# Tuning an antibody against molybdopterin-guanine dinucleotide biosynthesis protein B

The target was molybdopterin-guanine dinucleotide biosynthesis protein B, from an uncultured Oscillibacter species: MAEVYVFAAWSGTGKTAYLEKLIFCLGQLGLTAAVVKHDVHGLALDRPGKDSRRLFQAGAEATAVVCGGEVLLHRRDEPTLEEVLALLPPADLVLVEGFKASCYPKIAIYRAASGKPLAAEPEECLAVVTDTVLDVSCPQFPLDEPAALAAFLAARHSGG

The starting antibody Fv, numbered sequentially along each chain, was: VH: EVQLQQSGPGLVKPSQTLSLTCAISGDSITALLASWNWIRQSPSRGLEWLGRTLVYSGERNDYAVSVKSRITINPDTSKNQFSLQLNSVTPEDTAVYYCARAALEVLGNGGVAGSDVWGQGTMVTVSS VL: QAVVTQPASVSGSPGQSITISCTGTSSNPLIIEYISWYQQHPGKAPKLIIYEVSKRPSGISYRFSGSKSGNTASLTISGLQAEDEANYYCSSFDRGQSFGGGTKVTVL

Here is the predicted structure of the unmutated complex.
Amino acid sequence: MAEVYVFAAWSGTGKTAYLEKLIFCLGQLGLTAAVVKHDVHGLALDRPGKDSRRLFQAGAEATAVVCGGEVLLHRRDEPTLEEVLALLPPADLVLVEGFKASCYPKIAIYRAASGKPLAAEPEECLAVVTDTVLDVSCPQFPLDEPAALAAFLAARHSGG
Amino acid sequence: EVQLQQSGPGLVKPSQTLSLTCAISGDSITALLASWNWIRQSPSRGLEWLGRTLVYSGERNDYAVSVKSRITINPDTSKNQFSLQLNSVTPEDTAVYYCARAALEVLGNGGVAGSDVWGQGTMVTVSS
Amino acid sequence: QAVVTQPASVSGSPGQSITISCTGTSSNPLIIEYISWYQQHPGKAPKLIIYEVSKRPSGISYRFSGSKSGNTASLTISGLQAEDEANYYCSSFDRGQSFGGGTKVTVL
């Protein structure tokens, strides 16, 4: 059973860089991860003029590109989080950016220099990732030690 | 103190199966966040990771792409040991074979550890 | 499948400091973020001396230190001693463990 965790962070806290390191650490621990990202500004593909992009723009319901052990599926859809989760291949963990109203366990990423408050209510947080000690009751993990959170998640998962 | 003791034959004929065993003392093969690895070393390829088993995560195995079609690593929790089987060997499989543990909690701070305990090594020659 | 490269050899005189480089060959920058270093004397198994770029396991001399800059991790051996003459390997784990080709350290 995949365990789903929602990551909440303001822009400028380094959420993407942190998640990259977290995924790498989870792989070191033998756990697979999938990522769901809710991007309200639309999909930005950096390769204009590619054949699959042109075919999609021409009205194809979907395109699929297969290359080198990878597949990219691009389709027209407005799914719920649950519908996206059902589409994912098997993974031990699913890391979600966005989908604020979901019921899944939430992990907030905090950087004091950002000048922004915690990106989620403390009561909603399973844990926080932070570069300073926060006044919260949930576990706190160092922002510069993604392996610490990875170990915490792996221990929760190994209980199944 | 954790120790790994290897056993198995040092001479294997081409096309046969190489089999080695690594016995663990001072730790359990089921230890949380530990992986149990096989690594080999030859003059032509240097150190080469072959694969691992992670018993704590449901006996999950990971294998190097180069040997994936021929390798099996089996944990034996009742004997606190794990084995390597490498099928269809050729002289290119001649190497010193090591077992090794990698574990986060042994290193003390949640970091991603390298292999901190190694077996003594077994020289395996593949020859007619 | 080598994702890191090392120089073939480095030499120094007793008491000097030497540095061994480990450079990523992959576009994945995380390879260098989680580098381990191993020391291997002839006929012996490798010994972990540095993990996670700069951390030392218990019992490893402070003379061994690790760092990174850009796409290169470095192992520095200060106060070089005769027993430091060995092969040194850097390693990273990215869906499997990869080792560099090794660097022979010679103490002159």

Every verdict on binding here, like every structure, came from prediction rather than measurement.

## The light-chain loops and their heavy-chain partners

The first trial swapped heavy alanine 113 to lysine and light tyrosine 34 to phenylalanine. The alanine had no steady contact, while the tyrosine lay against target Phe24 and Cys25. Predicted affinity was higher, and this became the parent, the design to beat. The new ring also reached target Lys21, though light Phe93 lost a backbone hydrogen bond to target Gln28. Dropping the hydroxyl may have suited this greasy patch, but neither swap was tested alone.

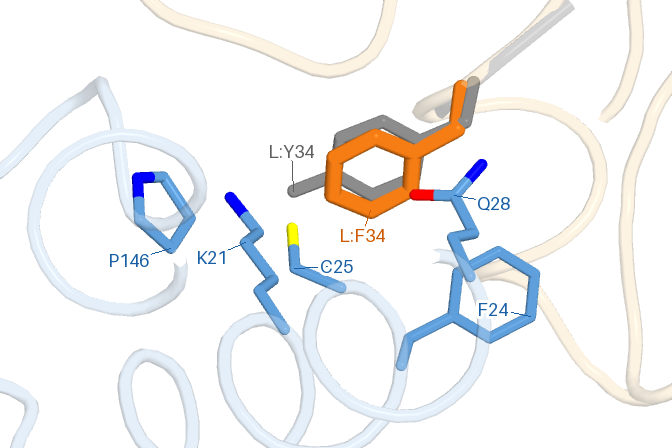
Light tyrosine 34 to phenylalanine near target Lys21, Phe24 and Cys25, with the old side chain gray, the new one orange and the target blue. Dashes in these pictures mark polar contacts in a single prediction; the text follows the consensus of the predictions, so the two can differ.

Next came heavy glycine 114 to glutamine, heavy aspartate 116 to glutamate and light isoleucine 35 to alanine, all at positions without lasting contacts. The variant scored level with the parent, which stayed. Heavy Gln114 hydrogen-bonded to target Gln28, so a new bond was no guarantee of progress.

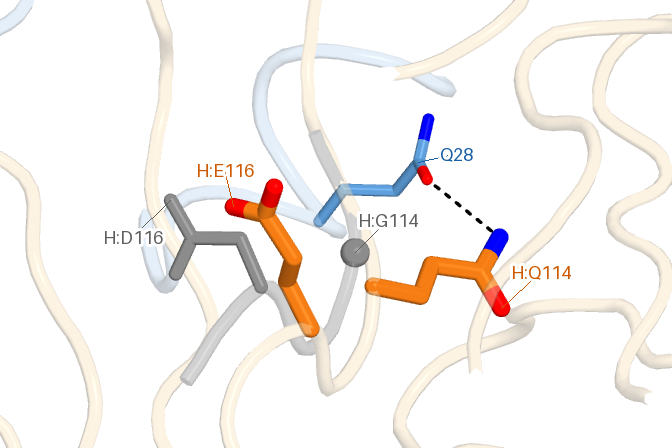
Heavy glycine 114 to glutamine and aspartate 116 to glutamate, with target Gln28.

Trial 3 paired heavy glycine 114 to glutamine with light aspartate 94 to glutamate. Only the aspartate had touched the target, at Phe24. This was a better predicted binder and became the parent. The glutamate kept that contact, the glutamine merely grazed target Gln28, and heavy Leu104 and Val112 lost some packing. The contacts did not explain the gain.

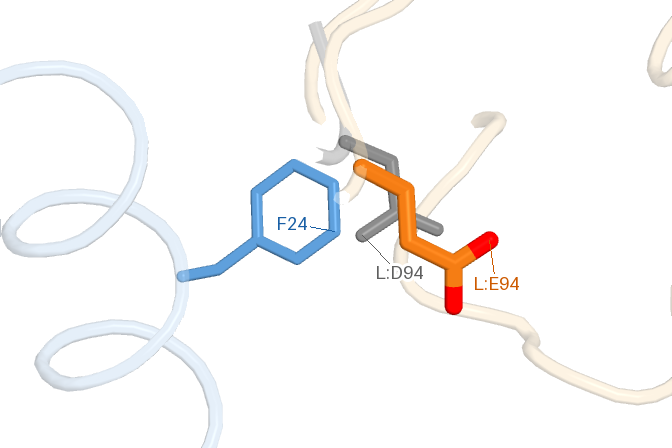
Light aspartate 94 to glutamate, with target Phe24.

Trial 4 took light glutamate 52 to tyrosine and light serine 92 to aspartate. The glutamate had sat near the like-charged target Glu145, and the serine had brushed target Phe24. Predicted affinity was far lower. The tyrosine hydrogen-bonded to target Gln28 and met Ala147, but the aspartate found no partner, and light Lys55 lost its salt bridge to target Glu145. That loss may have outweighed any relief from repulsion.

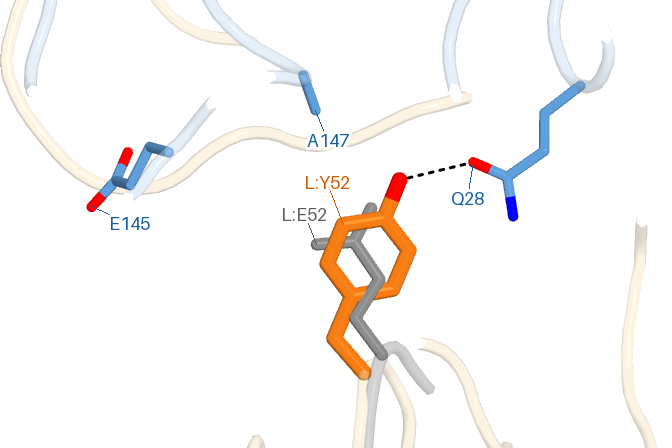
Light glutamate 52 to tyrosine, with target Gln28, Glu145 and Ala147.

## The heavy-chain loops and the surface around target Leu29 and Glu145

In trial 5, the swaps were heavy serine 57 to threonine and heavy glycine 111 to serine. The old residues had skimmed target Ser158 and Ala147, respectively. Predicted binding hardly moved, and the parent stood. The threonine now skimmed target Leu29 and Leu31, and the serine Glu145, perhaps just trading one faint contact for another.

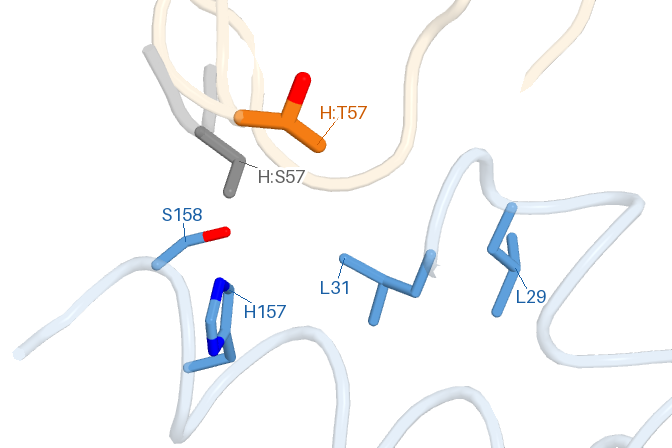
Heavy serine 57 to threonine, with target Leu29, Leu31, His157 and Ser158.

Trial 6 changed heavy alanine 102 to serine and light isoleucine 35 to alanine, neither in steady contact with the target. It scored above the parent, and both swaps were kept. The new residues made no steady contact either. Elsewhere, heavy Val112 regained target Gln28, and light Phe93 settled onto target Phe24 as light Ile31 and Glu94 left it. The effect was plausibly indirect, through loop shape.

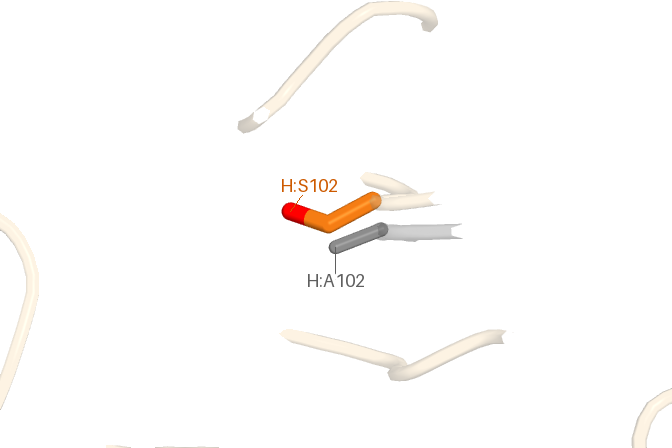
Heavy alanine 102 to serine, with no target residue close enough to draw.

Then came heavy leucine 33 to valine and heavy arginine 52 to tyrosine. The leucine had rested on target Ala151 and Ala154, and the arginine had hydrogen-bonded to the backbone of target Gly27 and Gln28. This design was predicted to bind worse. The valine still packed, against target Leu29 and Ala151, but the tyrosine only brushed Gly30. Losing the backbone bonds seemed the likelier cost.

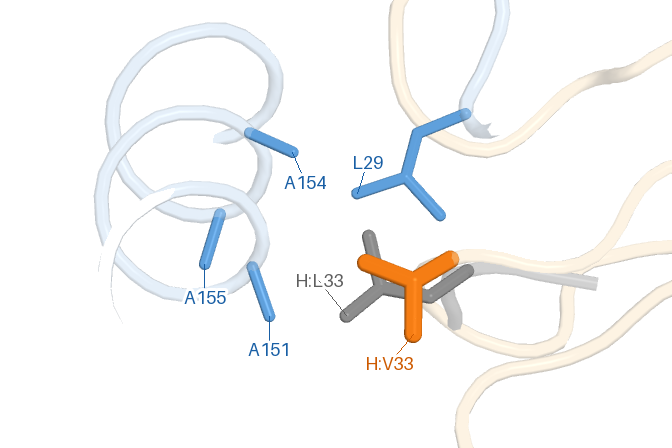
Heavy leucine 33 to valine, with target Leu29, Ala151, Ala154 and Ala155.

Trial 8 altered three positions with no stable hold on the target: heavy valine 106 to glutamate, heavy glycine 108 to proline and light proline 57 to alanine. By the model, the result was more likely to bind, and it became the parent. The new proline just reached target Glu145, while its unchanged neighbor, heavy Leu107, now nestled against target Pro142, Glu145 and Ala148. Proline restricts the backbone and may have positioned that leucine, though the three swaps shared the credit.

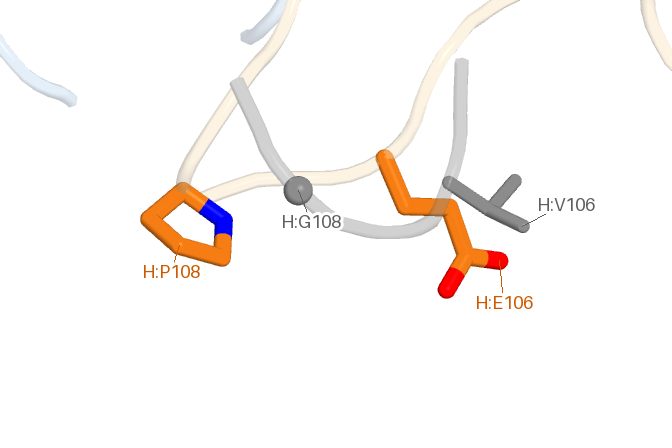
Heavy glycine 108 to proline and valine 106 to glutamate, with the old binder laid onto the new pose and no target residue near enough to draw.

## The target helices carrying Phe24 and Ala151

Trial 9 swapped heavy leucine 33 to serine and light phenylalanine 34 to leucine. The old leucine had contacted target Ala151, and the ring had covered target Lys21, Phe24 and Cys25. The variant scored far below the parent. The serine made only glancing contacts, light Leu34 traded target Lys21 for Gln28, and heavy Leu107 lost its whole patch. Shrinking two hydrophobic side chains probably loosened the fit.

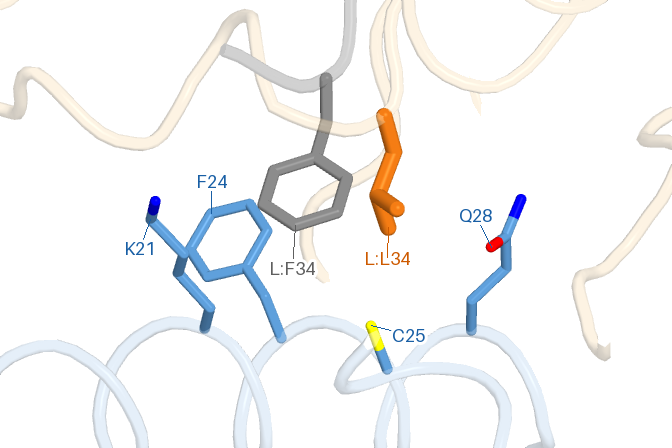
Light phenylalanine 34 to leucine, with target Lys21, Phe24, Cys25 and Gln28.

Trial 10 combined heavy leucine 32 to isoleucine, heavy glycine 111 to serine and light glutamate 33 to glutamine. On the target, the leucine had grazed Ala155 and Ser158, the glycine had grazed Glu145 and Ala147, and the glutamate had formed a salt bridge with Lys21. A much poorer predicted binder resulted. The isoleucine leaned on target Ala155 and the serine stayed marginal. The glutamine touched target Lys21 without pairing its charge, and heavy Leu107 slipped off target Pro142 and Glu145. Either loss could have mattered.

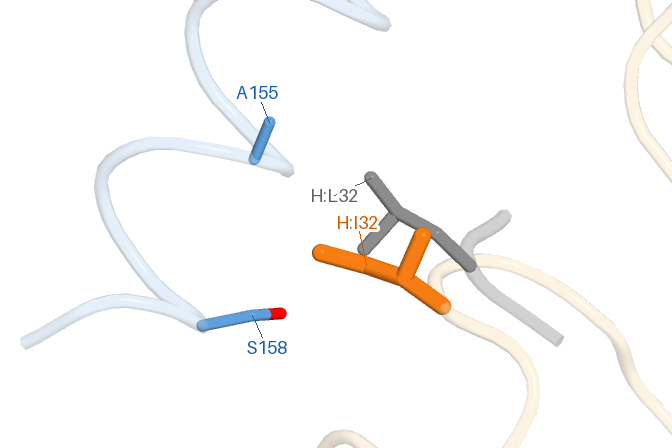
Heavy leucine 32 to isoleucine, with target Ala155 and Ser158.

## The second and third loops of both chains

Trial 11 brought heavy serine 57 to aspartate and light glutamate 52 to tryptophan. The serine had lightly touched target Ser158, and the glutamate still sat near target Glu145. Predicted affinity was much lower. The tryptophan spread over target Cys25, Pro146 and Ala147 and hydrogen-bonded to Gln28, the aspartate made only faint contacts, and light Phe93 left target Phe24. Both aromatics tried at light 52 had now accompanied large drops, hinting that bulk there was disruptive, although each came with another swap to aspartate.

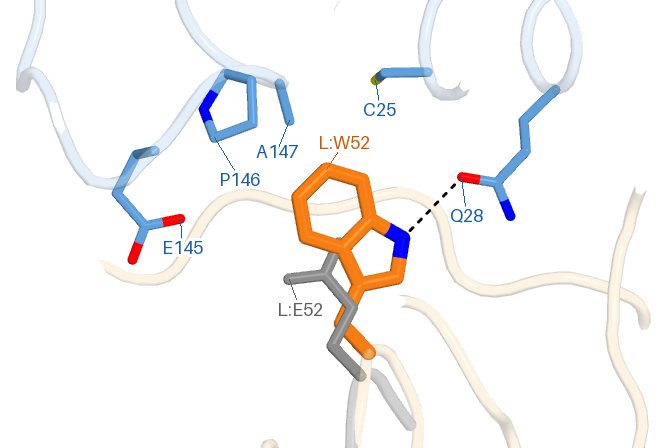
Light glutamate 52 to tryptophan, with target Cys25, Gln28, Glu145, Pro146 and Ala147.

Trial 12 took heavy leucine 54 to glutamate and heavy leucine 107 to serine. The first had skimmed target Leu29 and Gly30, and the second had lain on target Pro142, Glu145 and Ala148. The model rated this far less likely to bind. The glutamate skimmed the same residues, but the serine held nothing, which pointed to the lost leucine packing as a likely cause.

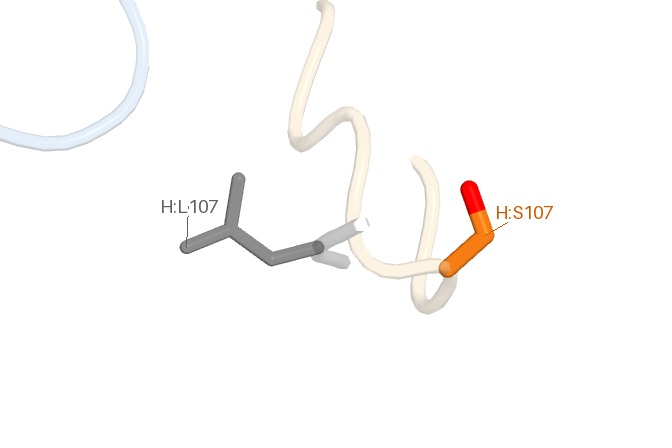
Heavy leucine 107 to serine, with the old binder laid onto the new pose and no target residue within drawing range.

In trial 13, the swaps were heavy leucine 33 to isoleucine, heavy leucine 104 to aspartate and light phenylalanine 93 to glutamine. Both leucines had pressed on target Ala151, and the ring on target Phe24, Gly27 and Gln28. The design was predicted to bind far worse. The model could not place it reliably, so there were no new contacts to read. Putting polar groups at two hydrophobic contacts was a plausible reason.

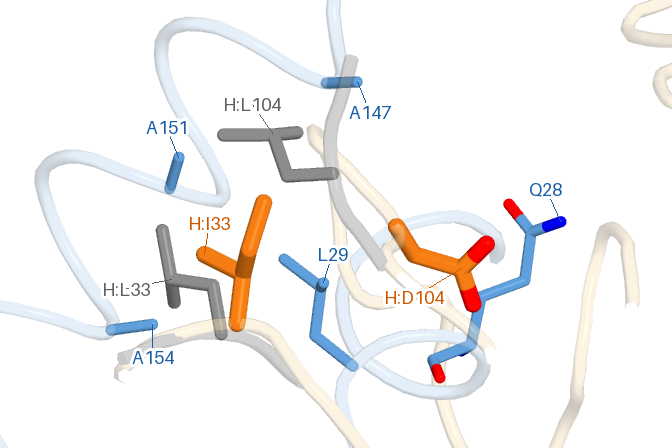
Heavy leucine 33 to isoleucine and leucine 104 to aspartate, laid onto the parent's pose near target Gln28, Leu29, Ala147, Ala151 and Ala154.

Trial 14 changed heavy leucine 54 to phenylalanine and heavy proline 108 to glutamate. The leucine had brushed target Leu29 and Gly30, and the proline target Glu145. It scored far below the parent. The ring packed more fully against the same pair, but the glutamate made no steady contact and heavy Leu107 lost its patch again. That fitted the idea of proline bracing the loop, though repulsion from target Glu145 was also possible.

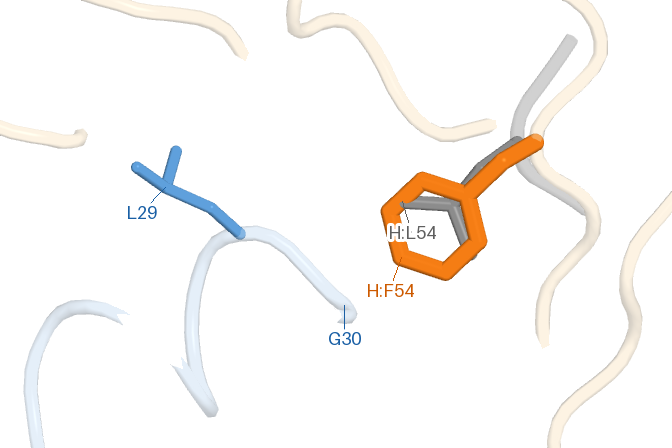
Heavy leucine 54 to phenylalanine, with target Leu29 and Gly30.

## The whole interface

The best design emerged from trial 8 and also carried the swaps of trials 1, 3 and 6. Its predicted affinity was far higher than the starting design's, and its interface was modelled with confidence.

Its sequence was: VH: EVQLQQSGPGLVKPSQTLSLTCAISGDSITALLASWNWIRQSPSRGLEWLGRTLVYSGERNDYAVSVKSRITINPDTSKNQFSLQLNSVTPEDTAVYYCARSALEELPNGGVKQSDVWGQGTMVTVSS VL: QAVVTQPASVSGSPGQSITISCTGTSSNPLIIEFASWYQQHPGKAPKLIIYEVSKRASGISYRFSGSKSGNTASLTISGLQAEDEANYYCSSFERGQSFGGGTKVTVL

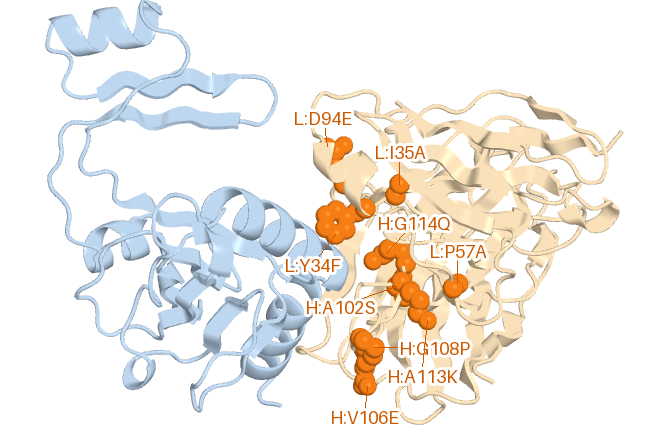
The final complex, with the target pale blue, the binder pale orange and side chains that differ from the start as orange spheres.

So what did this target want? The predictions favored hydrophobic side chains in three places. Light Leu30, Phe34 and Phe93 surrounded target Phe24, heavy Leu33 and Leu104 covered target Ala151, and heavy Leu107, with a proline beside it, lay across target Pro142, Glu145 and Ala148.

The favored design also used polar side chains to grip the target backbone from Gly27 to Gly30: heavy Arg52, Tyr56, Arg60 and Gln114 made the hydrogen bonds, with heavy Val112 packed alongside. Salt bridges joined heavy Arg60 to target Asp92, light Glu33 to target Lys21, and light Lys55 to target Glu145.

Because swaps always came in groups, the cautions were inferences. The predictions argued against shrinking the hydrophobic anchors or making them polar, giving up heavy Arg52 or the light-chain salt bridges, and placing a large ring at light 52. Most consistently, they favored keeping heavy Leu107 seated, since every variant that lost its packing was a far poorer predicted binder.